User: The target is a DUF2917 domain-containing protein from Roseateles.

Target sequence: MDSTITRTEITALPGSQRQQLELPASAASQLLKLRPGQRLLVQVSQGCLWLTRDGHLDDIFLPRGAQLQLQQAGNYRLGAFGPADAAVITSAL

Starting nanobody, numbered sequentially along the chain: QVQLVESGGGLVQAGGSLRLSCAASGFLGDRYVTWWYRQAPGKEREWVAAIYVKNGTTWYADSVKGRFTISRDNAKNTVYLQMNSLKPEDTAVYYCNVTIIRGKFEHDNYWGQGTQVTVSA

Advisor: All structures and binding effects here come from computer prediction, not laboratory measurement.

User: Is there any binding penalty from swapping the binder's glutamate 106 to tyrosine?

Advisor: Yes, a predicted penalty. Glu106, in CDR3, only grazes the target's Trp50, and the tyrosine variant has no reliable placement on the target. So faint a contact doesn't explain the loss.

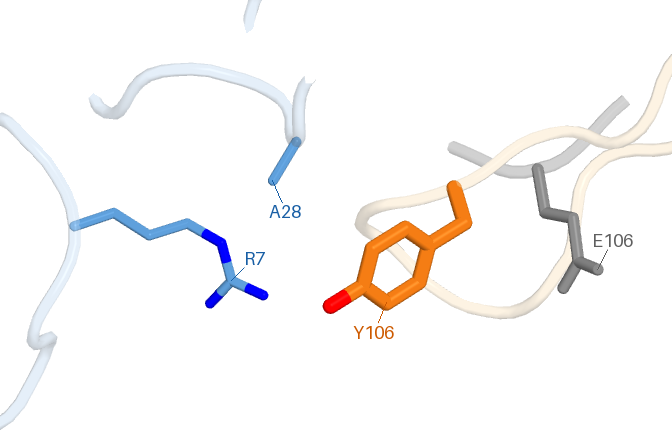
Glutamate 106 to tyrosine near the target's Arg7 and Ala28, with the old side chain gray, the new orange and target residues blue. The close-ups each come from a single predicted structure, whose polar contacts are dashed; the discussion ignores those that don't recur across predictions.

User: Tell me whether threonine 99 to tryptophan affects binding.

Advisor: It seems to: predicted binding weakens. Thr99 in CDR3 rests against the target's Phe81 and Gly82. Tryptophan leaves the binding geometry uncertain, perhaps because its rings need too much room.

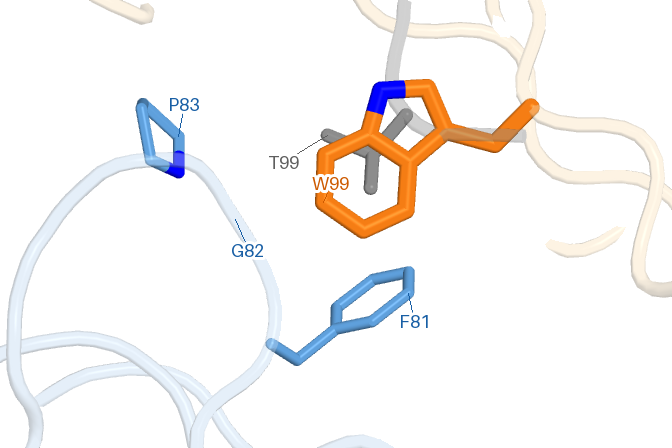
Threonine 99 to tryptophan, with the target's Phe81, Gly82 and Pro83.

User: With asparagine 97 to aspartate and asparagine 109 to aspartate, would binding stay the same?

Advisor: No, it is predicted to drop sharply. In CDR3, Asn97 brushes the target's Pro83, while Asn109 touches Gly82 and Pro83 and hydrogen-bonds to the Gly82 backbone. No dependable complex emerges. Negative charge may suit this uncharged loop poorly, though either swap could be responsible.

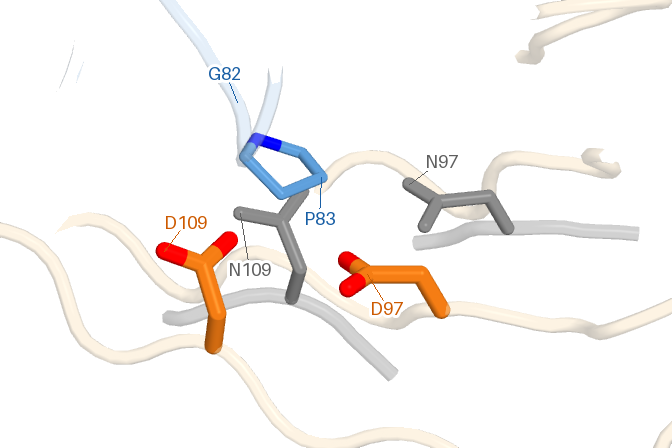
Asparagines 97 and 109 to aspartate, with the target's Gly82 and Pro83.

User: Would tyrosine 52 to valine make a stronger or weaker binder?

Advisor: Stronger, as modelled, so this becomes the working design. Tyr52 in CDR2 lies against the target's Phe61, whereas valine makes no lasting contact. The binder's Trp59 loses its hydrogen bond to the Phe61 backbone, but Trp35 reaches the target's Gly82 and Pro83, and Lys104 forms a salt bridge with the target's Asp59. Removing tyrosine may let the binder settle differently.

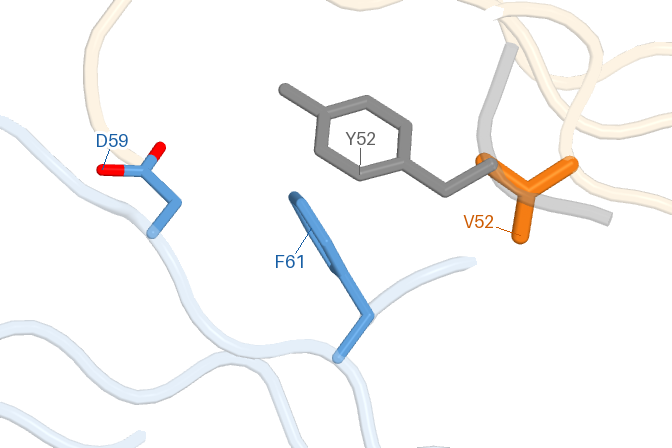
Tyrosine 52 to valine, with the target's Asp59 and Phe61.

User: What would you expect from glycine 103 to isoleucine?

Advisor: Expect weaker binding. Gly103 in CDR3 skims the target's Trp50, and isoleucine finds no regular partner. The new salt bridge disappears, as do Trp35's contact with the target's Pro83 and His107's hydrogen bond to the target's Ala80 backbone. A bulky, branched residue may distort the loop.

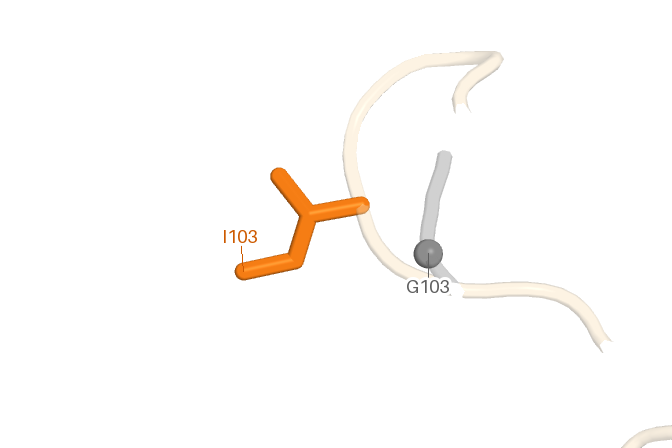
Glycine 103 to isoleucine, with no target residue close enough to draw.

User: Would it bind better or worse after isoleucine 101 to phenylalanine?

Advisor: Much worse, the prediction says. Ile101 in CDR3 nestles among the target's Trp50, Phe61 and Phe81. Phenylalanine is also hydrophobic, but yields no trustworthy arrangement, suggesting that shape matters here.

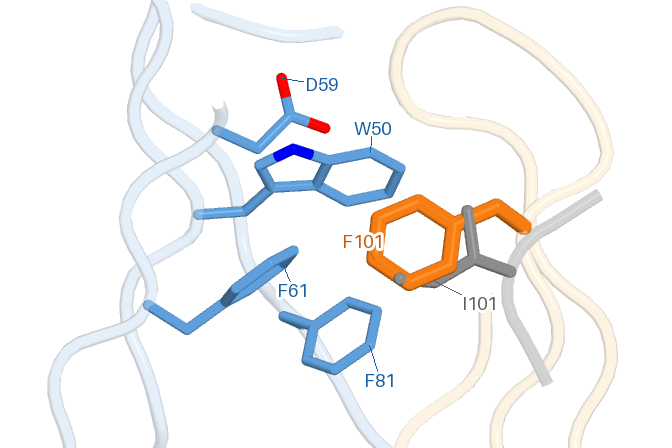
Isoleucine 101 to phenylalanine, with the target's Trp50, Phe61 and Phe81.

User: Any penalty from glutamate 106 to alanine together with asparagine 109 to aspartate?

Advisor: Yes, a large predicted one. Glu106 hardly meets the target's Trp50, and Asn109 now leans only on the target's Pro83. The variant cannot be placed reliably, and this step doesn't separate the swaps.

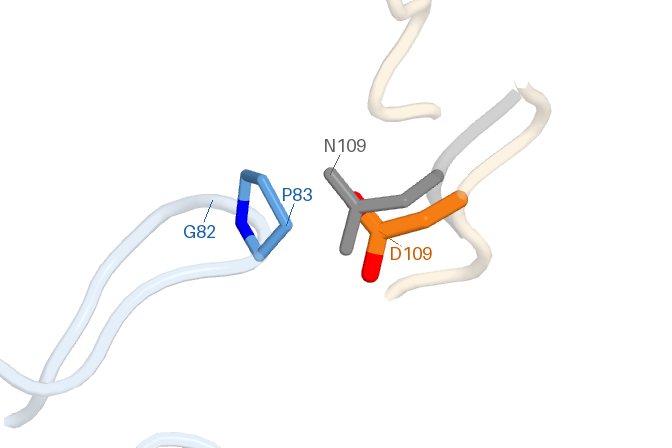
Asparagine 109 to aspartate, one of the paired swaps, with the target's Gly82 and Pro83.

User: Does asparagine 109 to aspartate affect binding by itself?

Advisor: It seems to: predicted binding weakens greatly, again without a dependable complex. Aspartate is about asparagine's size, so the likely trouble is charge beside the target's Pro83, or losing the amide's hydrogen-bond donor. This swap could account for both paired losses.

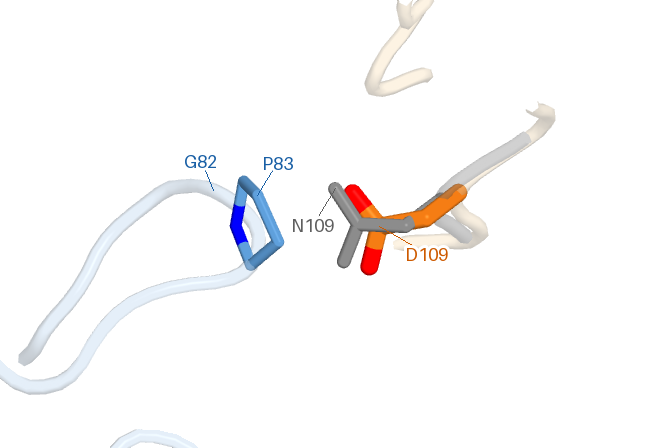
Asparagine 109 to aspartate alone, with the target's Gly82 and Pro83.

User: If histidine 107 to valine were the only difference from the working design, would binding hold?

Advisor: No, it is predicted to fall steeply. His107 in CDR3 contacts the target's Trp50, Phe81 and Gly82 and hydrogen-bonds to the Ala80 backbone. Valine's short side chain cannot hydrogen-bond, which may be why no clear binding geometry remains.

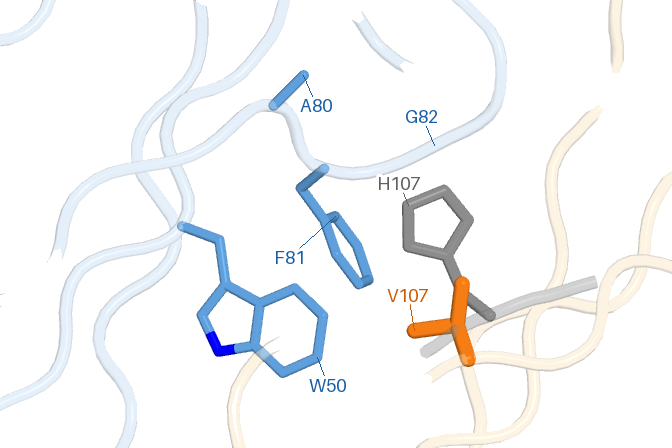
Histidine 107 to valine, with the target's Trp50, Ala80, Phe81 and Gly82.

User: Stronger or weaker with isoleucine 101 to threonine?

Advisor: Weaker, by prediction. Threonine keeps the contact with the target's Trp50 but loses Phe61 and Phe81. It is branched like isoleucine, yet probably too small and polar for this aromatic patch.

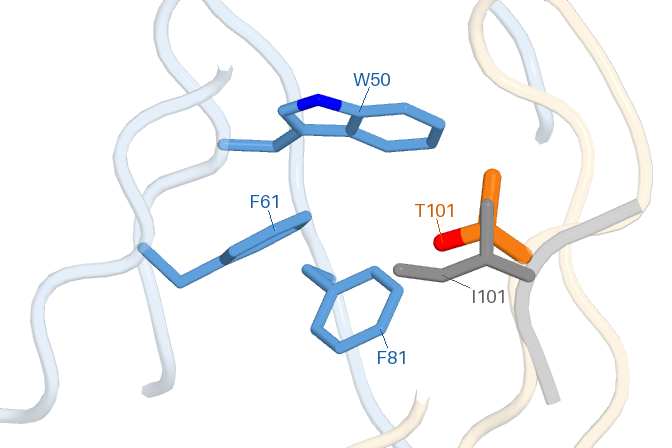
Isoleucine 101 to threonine, with the target's Trp50, Phe61 and Phe81.

User: What should I expect from tryptophan 59 to methionine plus isoleucine 101 to leucine?

Advisor: Expect much weaker binding. The binder's Trp59, in CDR2, covers the target's Cys48, Phe61 and Pro63, and Ile101 also meets Phe61. Reshaping both leaves no convincing complex, though each swap's share is unknown.

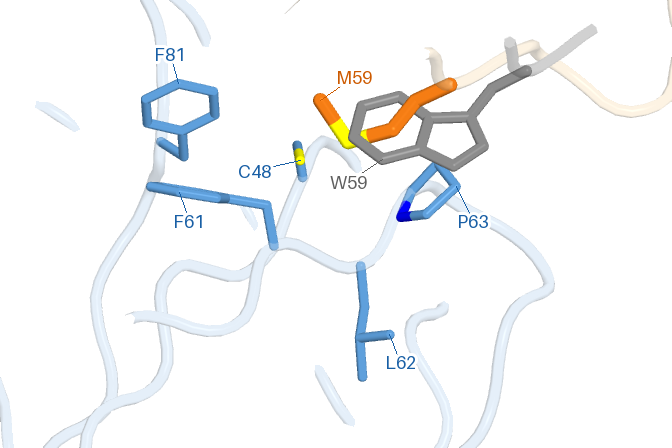
Tryptophan 59 to methionine, with the target's Cys48, Phe61 and Pro63.

User: Better or worse after threonine 99 to phenylalanine and phenylalanine 105 to tryptophan?

Advisor: Far worse in the prediction, with no settled placement. Thr99 adjoins the target's Phe81 and Gly82, while Phe105 in CDR3 fits against the target's Ser29, Trp50, Thr52, Arg77, Leu78 and Gly79. Either enlargement could crowd its site.

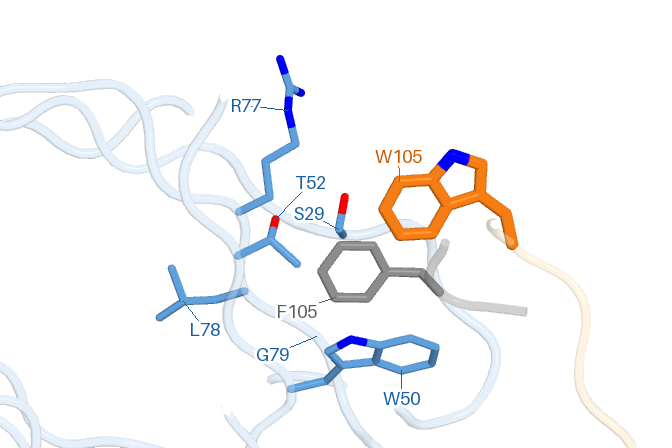
Phenylalanine 105 to tryptophan, laid onto the earlier design's pose, with the target's Trp50, Thr52 and Arg77.

User: Any penalty from lysine 104 to arginine with histidine 107 to glutamine?

Advisor: None; it's a predicted bonus, and both enter the working design. Arg104 in CDR3 keeps lysine's salt bridge to the target's Asp59, touches Thr52 and hydrogen-bonds to the His56 and Leu57 backbone, as suits its broad, donor-rich tip. Gln107 gives up histidine's contacts with the target's Trp50, Ala80 and Phe81 but hydrogen-bonds to the Gly82 backbone. Neither swap can be credited alone.

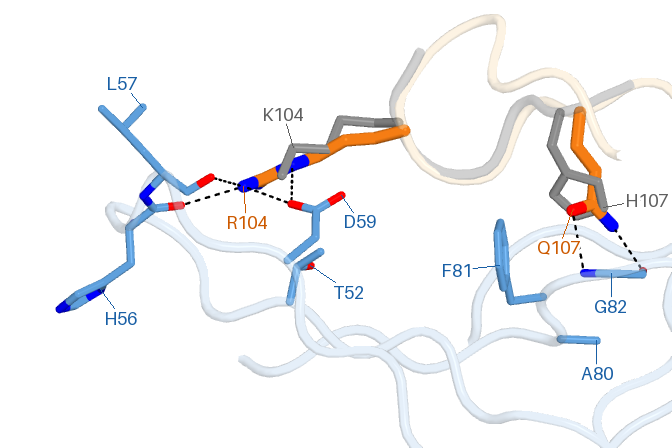
Lysine 104 to arginine and histidine 107 to glutamine, with the target's His56, Leu57, Asp59 and Gly82.

User: Tell me whether threonine 99 to histidine matters.

Advisor: It seems to: predicted binding weakens severely, and the placement becomes uncertain. Every ring tried here accompanies a loss, suggesting little space against the target's Phe81 and Gly82.

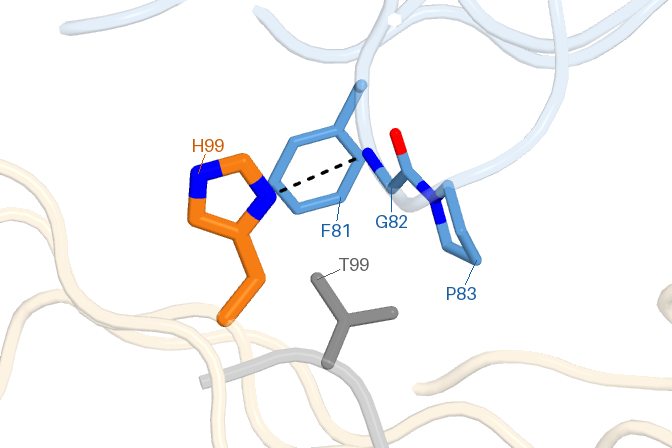
Threonine 99 to histidine, with the target's Phe81, Gly82 and Pro83.

User: Would binding stay the same with just phenylalanine 105 to threonine?

Advisor: No, a large decrease is predicted. Phenylalanine's broad contact shrinks to glancing touches on the target's Ser29, Trp50 and Arg77. Arg104 also loses the target's Thr52, and Trp59 the target's Cys48, although Gln107 gains a hydrogen bond to the target's Ala80 backbone. The ring appears to anchor CDR3.

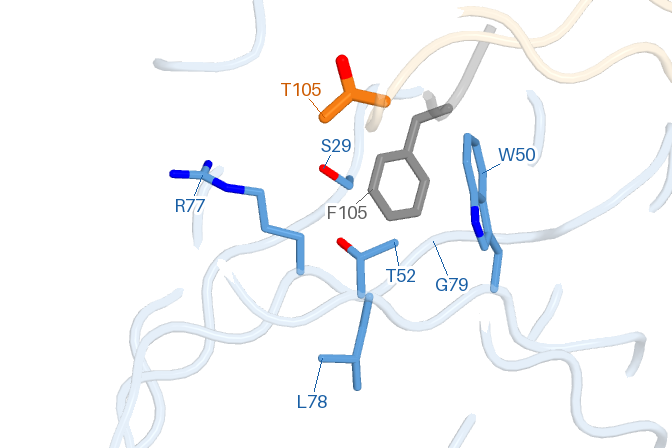
Phenylalanine 105 to threonine, with the target's Ser29, Trp50 and Arg77.

User: Would you call the binder stronger or weaker with tryptophan 59 to valine?

Advisor: Neither; predicted binding is comparable, and tryptophan stays. Valine trades contacts with the target's Cys48 and Phe61 for Pro63. A large ring seems optional here, which hints that leucine 101 contributes to the earlier paired loss.

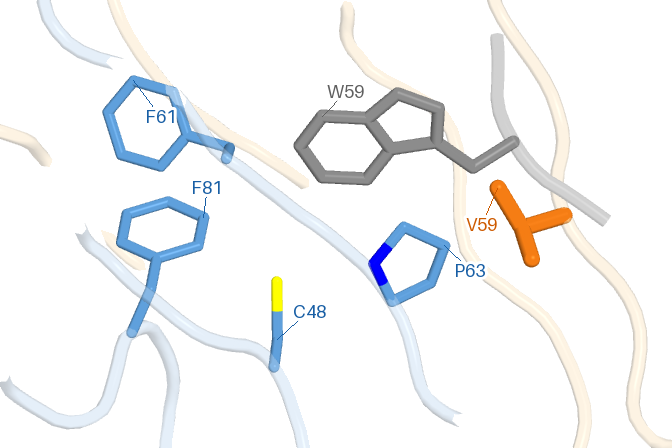
Tryptophan 59 to valine, with the target's Cys48, Phe61 and Pro63.

User: What would you expect from valine 52 to phenylalanine?

Advisor: Expect stronger binding, so the working design takes it. Unlike valine, phenylalanine reaches the target's Phe61 and Phe81. The binder's Trp47, Trp59 and Gln107 also gain the target's Cys48, Leu62 and Trp50, respectively. The original tyrosine's drawback may be its hydroxyl, though other positions now differ too.

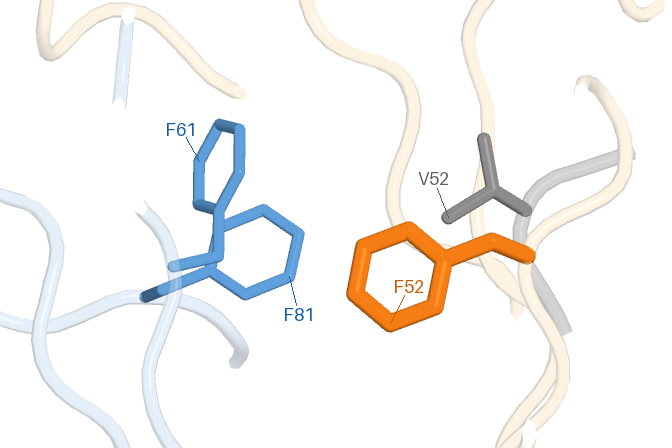
Valine 52 to phenylalanine, with the target's Phe61 and Phe81.

User: Better or worse after glycine 103 to alanine?

Advisor: Neither; predicted binding is similar, and glycine stays. Both only brush the target's Trp50. The loop apparently tolerates a methyl group better than isoleucine's bulk.

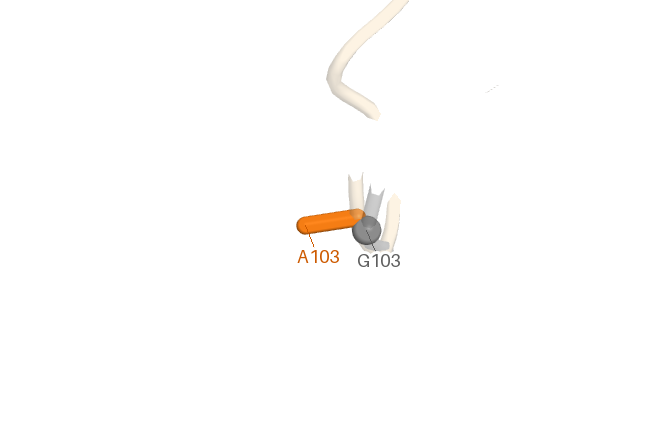
Glycine 103 to alanine, with no target residue close enough to draw.

User: Which design is best overall?

Advisor: The one carrying tyrosine 52 to phenylalanine, lysine 104 to arginine and histidine 107 to glutamine. It is predicted to bind far better than the start, with moderate confidence in the interface.

Final sequence: QVQLVESGGGLVQAGGSLRLSCAASGFLGDRYVTWWYRQAPGKEREWVAAIFVKNGTTWYADSVKGRFTISRDNAKNTVYLQMNSLKPEDTAVYYCNVTIIRGRFEQDNYWGQGTQVTVSA

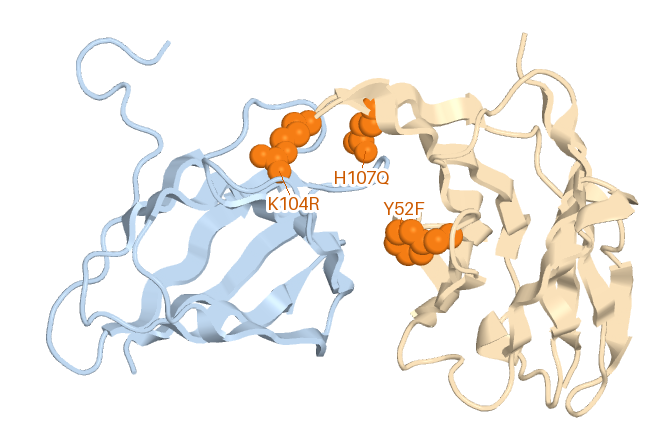
The final complex, with the target pale blue, the binder pale orange and side chains that differ from the start as orange spheres.

User: What does this target want from a binder?

Advisor: The predictions favor well-fitted hydrophobic side chains over the target's Trp50, Phe61 and Phe81: phenylalanine at binder positions 52 and 105, and isoleucine at 101. Around them, the binder's Trp35, Tyr37, Trp47 and Trp111 cover the target's Cys48, Pro63 and Pro83, while position 59 accepts tryptophan or valine.

At the edges, they favor Arg104 facing the target's Asp59 and nearby backbone, paired with Gln107 hydrogen-bonding to the target's Gly82. Binder positions 99 and 103 do best small, and 109 as neutral asparagine. The predictions disfavor rings at 99, tyrosine at 106, aspartate at 109, valine at 107, isoleucine at 103, enlarging 101, and shrinking 101 or 105 to threonine.